# Fitting an antibody to a strand surface with a charged rim

How does an antibody cover a hydrophobic patch when opposite charges sit at its edge? Our target, a histidine kinase-like ATPase domain-containing protein from Geodermatophilaceae, presents valine and cysteine on its strands, with glutamate and arginine on nearby loops. Burying charges costs them their water, so they need polar partners in return.

Target: MNREPTSPVWPSAPPPAAEQGLTWSLDHVSQLPRVRAQLRRHLAEGRSEDPTPESTDLDDQLVLAFDEMASNALRHGGGGVVARVAPHGASWLVEVCDEAPVSPPTPAVDRDPSQGGLGLHLIAEMATAHGWHTHGRAKSVWALLPR

Starting antibody Fv: VH: EVQLVESGGGLVQPGGSLRLSCAASGFTISGKRMNWVRQAPGKGLEWVGEIYGEDKGYTTHYAESVKGRFTISRDDSKNSLYLQMNSLKTEDTAVYYCARLLSAFSTNPGLKGGFDPWGQGTTVTVSS VL: DIVMTQTPLSLSVTPGQPASISCKSSQSGPPWLFPLYFNWVLQKPGQSPQRLIYEASKLASGVPDRFSGSGSGTDFTLKISRVEAEDVGVYYCMQSLGLITFGQGTKLEIK

The two are predicted to dock like this:
Amino acid sequence: MNREPTSPVWPSAPPPAAEQGLTWSLDHVSQLPRVRAQLRRHLAEGRSEDPTPESTDLDDQLVLAFDEMASNALRHGGGGVVARVAPHGASWLVEVCDEAPVSPPTPAVDRDPSQGGLGLHLIAEMATAHGWHTHGRAKSVWALLPR
Amino acid sequence: EVQLVESGGGLVQPGGSLRLSCAASGFTISGKRMNWVRQAPGKGLEWVGEIYGEDKGYTTHYAESVKGRFTISRDDSKNSLYLQMNSLKTEDTAVYYCARLLSAFSTNPGLKGGFDPWGQGTTVTVSS
Amino acid sequence: DIVMTQTPLSLSVTPGQPASISCKSSQSGPPWLFPLYFNWVLQKPGQSPQRLIYEASKLASGVPDRFSGSGSGTDFTLKISRVEAEDVGVYYCMQSLGLITFGQGTKLEIK
């Protein structure tokens, strides 16, 4: 009986199924400016009409969420990272994977939750759903953002 | 130039023990995920177990068929991997390979995914 | 454990003809992620195993382009467009997402 809600701790849940999207292999935060540019170009190419203030705001939220999730995994995940952005209905799925230790991650009850992931708190407020899950030796952190 | 060489195989009776060594050259095993894989005569490949590097606390995992009987260890200063095999059974008869597991998340295509290199193998025969 | 099932287990091919080997996994995790952990291994007669294909479709260094890999989810395929004598051996699929498991192997022979 040690299940406690932690402050913005992401729920343990698998990512929803999503269509094919863009995928990146990353090993350093210095790669992120190029990846953000690629993501913005993909978003622009997927539109048949000029951007609106609303679609620009949604694009900015997606890019911010992606950047924060990827940065967090690169700084705290213990190795290389694979990230993707893919359509899921009226949302974008943002998913970032790292290679966690073979054992499952420990709930944040043993650590001060405020020592990292402050950007993840913001993403949890923007997302329509979010979570994390392990698949064998891979750990996935994901969010659904409005599109 | 990148090599793994196993040694310590031989003939042993059921219930006996044997210790295998694996020496690496051309690369350092420090920080790498190292594995043992075996192949019984006329059979396919069977994973035996793995050991992580110091950054992951030298965590080990084993196939169910060897759990509790086999122990993997490493000495990064000697660039070597070991397999201690206890309570040996006739079904443990095999060629034993050590192999480095490349990270699926490496950004270097030449060092990404799968086992590379594999050692030459050392033969263990468990027989009355 | 993730069970890897290969078909066929034995394949006899006339030189110059194509060959195809199937591997199915009992589970995959996310379909986009599992291929990153899916590999093909070749063991030529009398030799140690060697890496053939990684990330389901990427050729290891020195592997001729007549080899190709494909697949996603639980279904993966290795193809050789024109089999040559040097291709004889046993082909294994393997996965490293979970505890590592191999397929049973497919022995390729020349007619």
């Amino acid at each position: 009986m040690n299940r406690e809600p932690t402050s913005p701790v992401w729920p343990s849940a698998p990512p929803p199924a999503a269509e094919q999207g863009l995928t990146w292999s990353l090993d350093h935060v210095s790669q992120l400016p190029r990846v953000r540019a690629q993501l913005r170009r993909h978003l622009a190419e997927g539109r048949s009409e000029d951007p609106t203030p609303e679609s620009t705001d949604l694009d900015d939220q997606l890019v911010l969420a992606f950047d924060e999730m990827a940065s967090n995994a690169l700084r705290h995940g213990g190795g290389g990272v694979v990230a993707r952005v893919a359509p899921h209905g009226a949302s974008w799925l943002v998913e970032v994977c790292d290679e966690a230790p073979v054992s499952p991650p420990t709930p944040a009850v043993d650590r001060d939750p405020s020592q990292g992931g402050l950007g993840l708190h913001l993403i949890a407020e923007m997302a329509t759903a979010h979570g994390w899950h392990t698949h064998g030796r891979a750990k996935s952190v994901w969010a659904l953002l409005p599109r | 130039e990148v090599q793994l060489v196993e040694s310590g195989g031989g003939l042993v009776q059921p219930g006996g023990s044997l210790r295998l060594s694996c020496a690496a050259s051309g690369f350092t095993i420090s920080g790498k995920r190292m594995n043992w894989v075996r192949q019984a005569p006329g059979k396919g490949l069977e994973w035996v177990g793995e050991i992580y590097g110091e950054d992951k606390g030298y965590t080990t995992h084993y196939a169910e068929s060897v759990k509790g009987r086999f122990t993997i260890s490493r000495d990064d200063s000697k660039n070597s991997l070991y397999l201690q095999m206890n309570s040996l059974k006739t079904e443990d008869t095999a060629v034993y390979y050590c192999a480095r597991l490349l990270s699926a998340f490496s950004t270097n295509p030449g060092l990404k995914g799968g086992f590379d290199p594999w050692g030459q193998g050392t033969t263990v025969t468990v027989s009355s | 454990d993730i069970v890897m099932t290969q078909t066929p287990l034995s394949l006899s091919v006339t030189p110059g003809q194509p060959a195809s080997i199937s591997c199915k996994s009992s589970q995959s995790g996310p379909p986009w992620l599992f291929p990153l952990y899916f590999n093909w291994v070749l063991q030529k007669p009398g030799q140690s195993p060697q890496r053939l294909i990684y990330e389901a479709s990427k050729l290891a260094s020195g592997v001729p382009d007549r080899f190709s890999g494909s697949g996603s989810g639980t279904d993966f395929t290795l193809k050789i467009s024109r089999v040559e004598a040097e291709d004889v051996g046993v082909y294994y699929c393997m996965q490293s997402l979970g505890l590592i498991t191999f397929g049973q192997g497919t022995k390729l022979e020349i007619k």

Numbering runs sequentially along each chain. All structures and binding outcomes here are computed, not measured. Each candidate is compared with the parent, the best design so far.

## 1. Light 36

Does changing light leucine 36 to phenylalanine retain, exceed or fall short of the parent's binding? It is predicted to exceed it by far. Both side chains rest against target Val82, and heavy Ala104 gains a backbone hydrogen bond to target Glu99. The broad ring probably covers the strands better. This candidate becomes the parent.

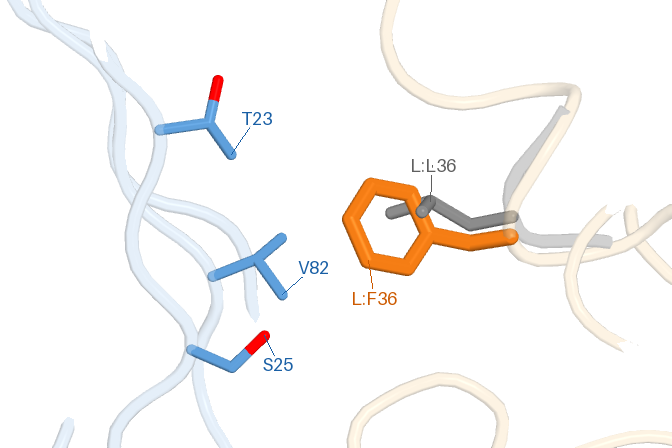
Light leucine 36 to phenylalanine, with the old side chain gray, the new orange, and target Thr23, Ser25 and Val82 blue. Here and below, any dashes link polar atoms that lie close in one sampled model; the text goes by what most predictions agree on, which may be fewer bonds.

## 2. Heavy 104

Does heavy alanine 104 to arginine hurt binding? Yes, predicted binding suffers badly. Arginine reaches target Val82, while heavy Phe105 loses target Val82 and Cys97, and heavy Ser103 loses its hydrogen bond to target Glu99. Despite new contacts elsewhere, the bulk seems to displace useful neighbors. Alanine stays.

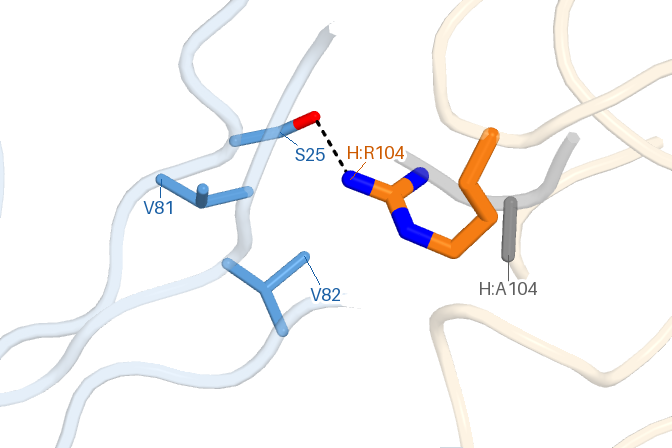
Heavy alanine 104 to arginine near target Ser25, Val81 and Val82, with the parent overlaid on the new pose.

## 3. Heavy 52 and 110, light 100

Do heavy tyrosine 52 to isoleucine, heavy glycine 110 to aspartate and light isoleucine 100 to proline strengthen binding? Yes, modelled binding strengthens. Heavy 52 gives up target Pro101 and a hydrogen bond to target Arg137, while heavy Lys56 gains target Ala100. Heavy 110 still lacks steady contact, and light 100 still grazes target Arg137. These contacts do not explain the gain, and all three substitutions carry forward together.

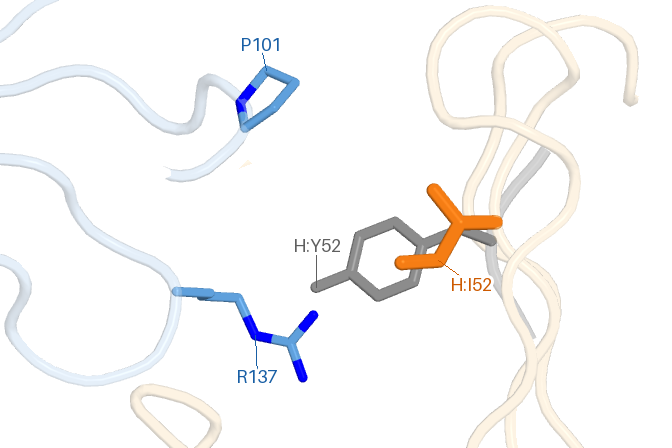
Heavy tyrosine 52 to isoleucine near target Pro101 and Arg137.

## 4. Light 96

Does binding rise after light serine 96 to glutamate? No, the prediction stays flat. Glutamate keeps the backbone hydrogen bond to target Arg137 and adds a salt bridge. However, heavy Glu50 and light Gly98 lose their bonds to that arginine, and heavy Arg33 loses its bridge to target Glu99. The exchange apparently cancels out, and serine stays.

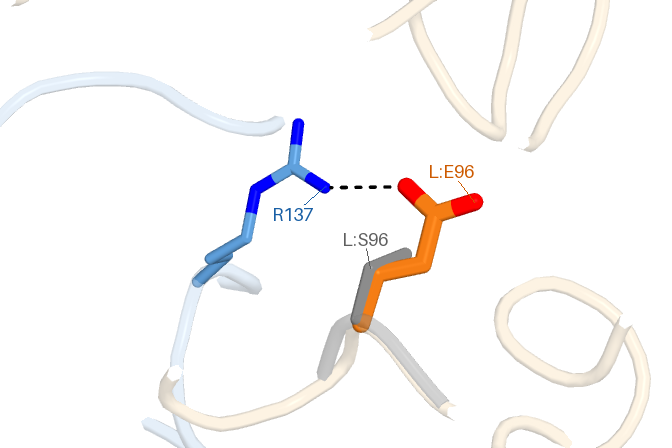
Light serine 96 to glutamate beside target Arg137.

## 5. Light 36, 98 and 99

With light phenylalanine 36 to asparagine, glycine 98 to alanine and leucine 99 to threonine, how does binding compare with the parent's? It is predicted to fall short. Light 36 now only brushes target Val82. Light 98 keeps its backbone bond to target Arg137, light 99 loses a faint contact there, and heavy Arg33 loses its salt bridge. The missing ring is a plausible cause, though not isolated here. The parent stands.

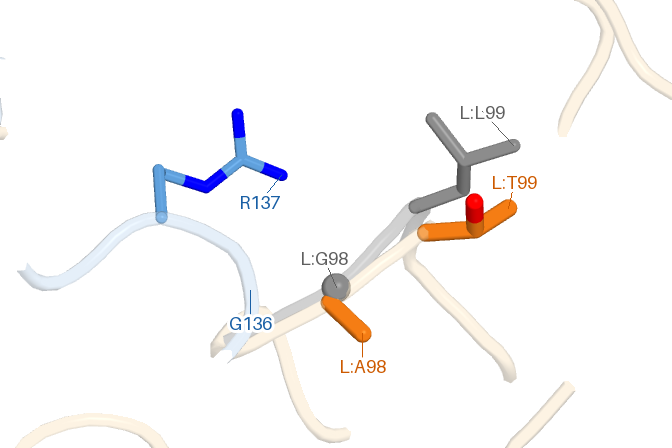
Light glycine 98 to alanine and leucine 99 to threonine near target Gly136 and Arg137.

## 6. Light 36

Does light phenylalanine 36 to isoleucine hurt binding? Yes, computed binding drops sharply. Isoleucine scarcely reaches target Val82, light Trp32 loses target Thr23, and light Leu33 loses target Cys97. Hydrophobicity alone seems insufficient, and the ring may help seat the whole loop. Phenylalanine stays.

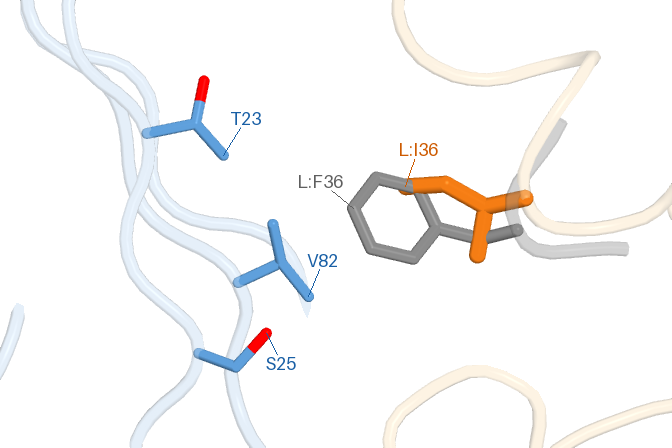
Light phenylalanine 36 to isoleucine near target Thr23, Ser25 and Val82.

## 7. Heavy 33, light 36 and 99

Do heavy arginine 33 to proline, light phenylalanine 36 to leucine and light leucine 99 to histidine strengthen binding? No, predicted binding stays about the same. Heavy 33 loses its bridge to target Glu99 but also its repulsion from target Arg137. Light 36 loosens from target Val82, and light 99 has no steady contact. Since leucine was much poorer than phenylalanine at light 36, the other substitutions may compensate. None is kept.

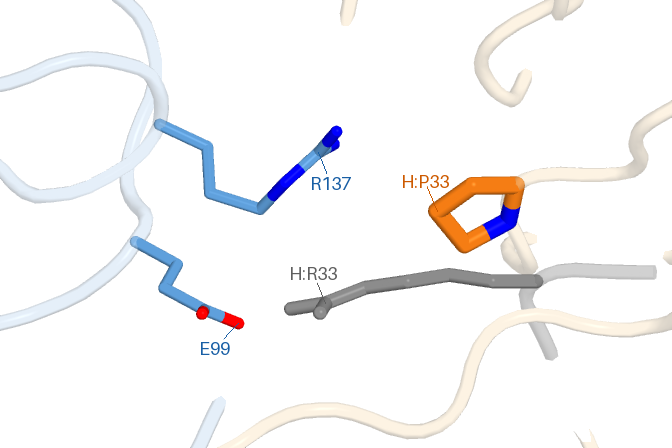
Heavy arginine 33 to proline near target Glu99 and Arg137.

## 8. Heavy 103, light 37 and 97

Does binding rise after heavy serine 103 to glycine, light tyrosine 37 to leucine and light leucine 97 to lysine? No, it is predicted to fall steeply. In the parent, the serine and tyrosine hydrogen-bond to target Glu99, and the leucine lies against target His135. The candidate cannot be placed reliably, so blaming the loss of those contacts is conjecture. The parent remains.

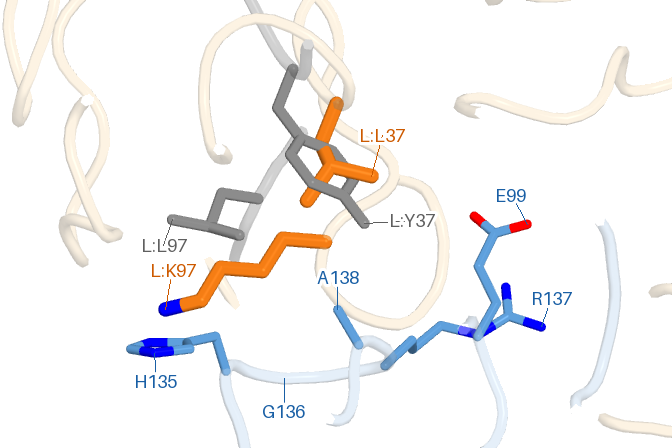
Light leucine 97 to lysine and tyrosine 37 to leucine near target Glu99, His135 and Arg137.

## 9. Heavy 33

Does heavy arginine 33 to asparagine match, surpass or trail the parent's binding? It surpasses it in the prediction. Arginine bridges to target Glu99 but sits near the like charge of target Arg137, which neutral asparagine merely grazes. Relieving that repulsion plausibly outweighs losing both the bridge and heavy Lys56's contact with target Ala100. This candidate becomes the parent.

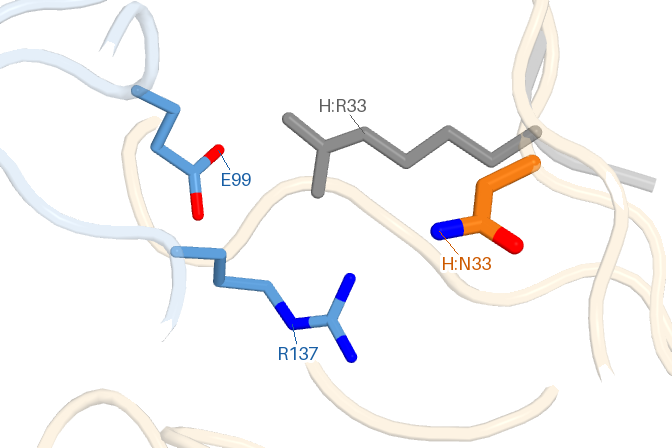
Heavy arginine 33 to asparagine near target Glu99 and Arg137.

## 10. Light 37

Does light tyrosine 37 to phenylalanine hurt binding? No, modelled binding is essentially unchanged. Contact with target Glu99 disappears, hydrogen bond included, but the ring still lies against target Arg137 and Ala138. The hydroxyl appears dispensable, although the parent keeps it.

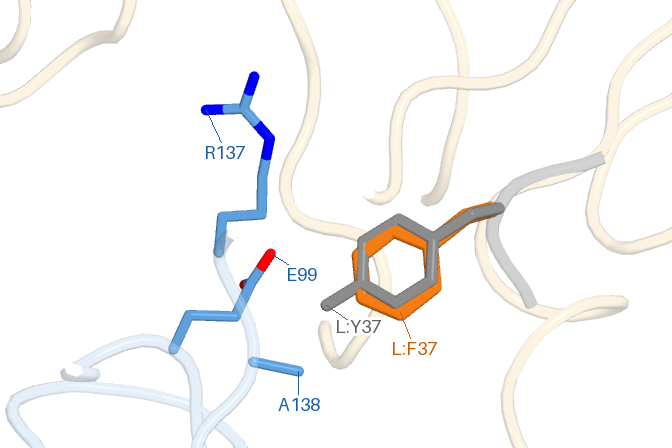
Light tyrosine 37 to phenylalanine near target Glu99, Arg137 and Ala138.

## 11. Heavy 56, light 37 and 100

Do heavy lysine 56 to tryptophan, light tyrosine 37 to lysine and light proline 100 to tryptophan strengthen binding? No, expected binding is far weaker, and no trustworthy pose emerges. Of the replaced residues, only the tyrosine makes substantial contact. Trading its ring for a positive charge beside target Arg137 could be costly, as could either bulky tryptophan. All are set aside.

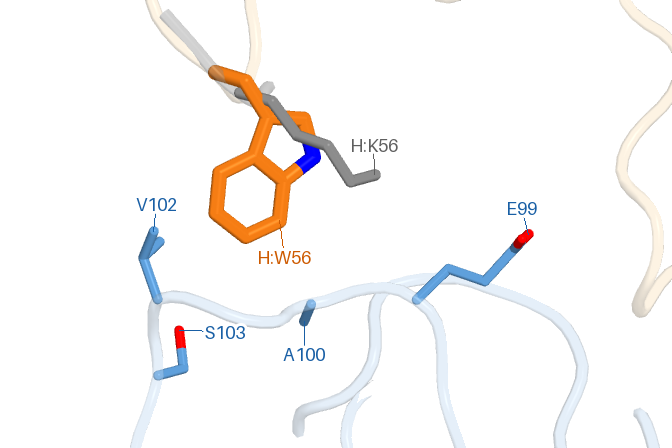
Heavy lysine 56 to tryptophan, overlaid on the parent's pose, near target Glu99, Ala100, Val102 and Ser103.

## 12. Light 29

Does binding rise after light glycine 29 to lysine? No, computed binding stays level. Glycine has no steady contact and lysine only skims target His135, suggesting a peripheral position. Glycine stays.

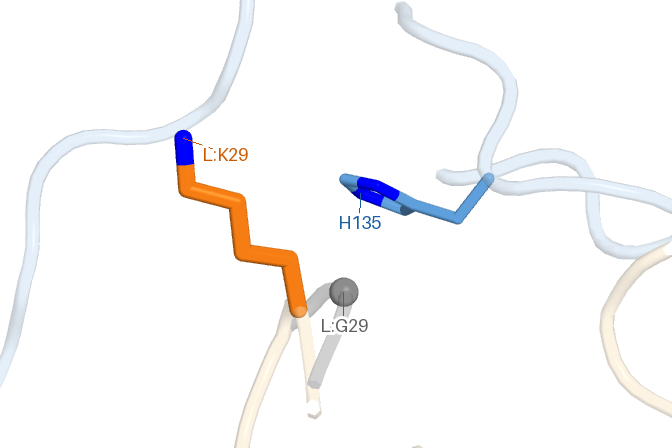
Light glycine 29 to lysine beside target His135.

## 13. Heavy 56 and 112, light 30

Where do heavy lysine 56 to isoleucine, heavy lysine 112 to glycine and light proline 30 to asparagine leave binding relative to the parent? It is predicted to be retained. Both heavy positions have marginal contact at most. Light 30 trades packing against target His135 for a hydrogen bond to target Glu95, while light Trp32 shifts its hydrogen bond from that glutamate to target Thr23. The trades seem to balance, and the parent stands.

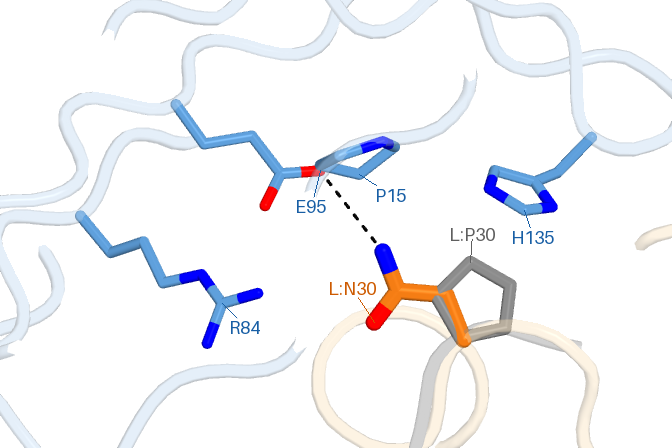
Light proline 30 to asparagine near target Pro15, Arg84, Glu95 and His135.

## 14. Light 98

Does light glycine 98 to aspartate hurt binding? No, predicted binding hardly moves. Aspartate adds contact with target Gly136 and preserves the hydrogen bond to target Arg137. That bond uses the backbone, which may explain the tolerance. Glycine stays.

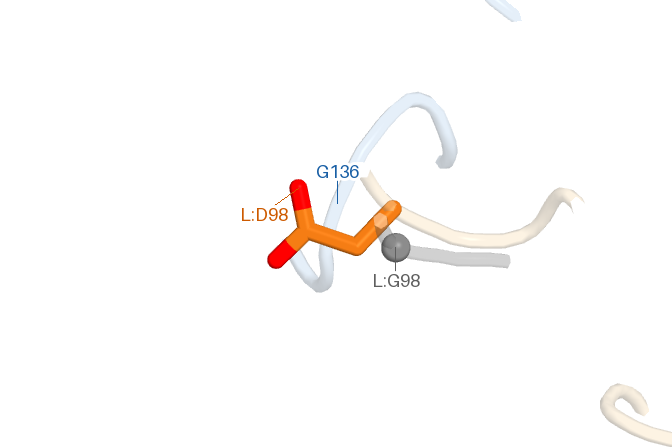
Light glycine 98 to aspartate beside target Gly136.

## 15. Light 36

Does light phenylalanine 36 to tyrosine strengthen binding? No, modelled binding is much the same. Either ring sits against target Val82, and the hydroxyl apparently adds little. Phenylalanine stays.

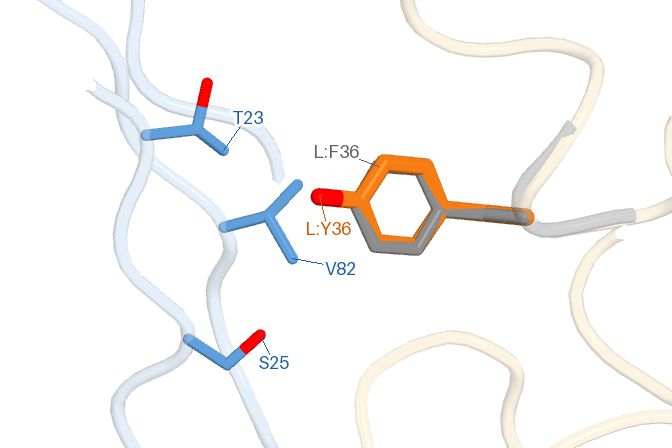
Light phenylalanine 36 to tyrosine near target Thr23, Ser25 and Val82.

## What the target wants

Candidate 9 is best overall, with predicted binding far better than the start's. It carries heavy Asn33, Ile52 and Asp110, and light Phe36 and Pro100.

Its sequence: VH: EVQLVESGGGLVQPGGSLRLSCAASGFTISGKNMNWVRQAPGKGLEWVGEIIGEDKGYTTHYAESVKGRFTISRDDSKNSLYLQMNSLKTEDTAVYYCARLLSAFSTNPDLKGGFDPWGQGTTVTVSS VL: DIVMTQTPLSLSVTPGQPASISCKSSQSGPPWLFPFYFNWVLQKPGQSPQRLIYEASKLASGVPDRFSGSGSGTDFTLKISRVEAEDVGVYYCMQSLGLPTFGQGTKLEIK

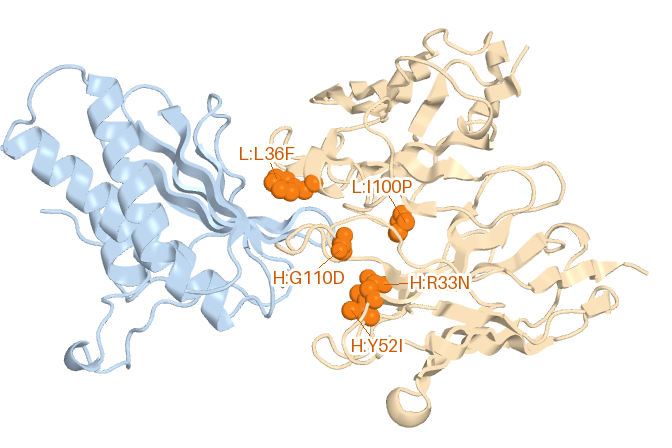
The final complex, with the target pale blue, the binder pale orange and side chains differing from the start as orange spheres.

The predictions favor aromatic cover for the strands. Heavy Phe105 and light Trp32 lie over target Val82 and Cys97, though neither is varied here, and light 36 does best with phenylalanine or tyrosine. Heavy Thr107 adds a hydrogen bond to target Asp27.

At the rim, the favored design meets target Arg137 with acidic heavy Glu50, the backbone of light 96 to 98, and a ring at light 37. Heavy Ser103 gives target Glu99 a neutral partner, and asparagine is preferred to arginine at heavy 33.

The predictions argue against a bulky arginine at heavy 104, aliphatic replacements for the ring at light 36, and positive charge near target Arg137. A second acid offered to that arginine brings no predicted gain, apparently because it displaces the first.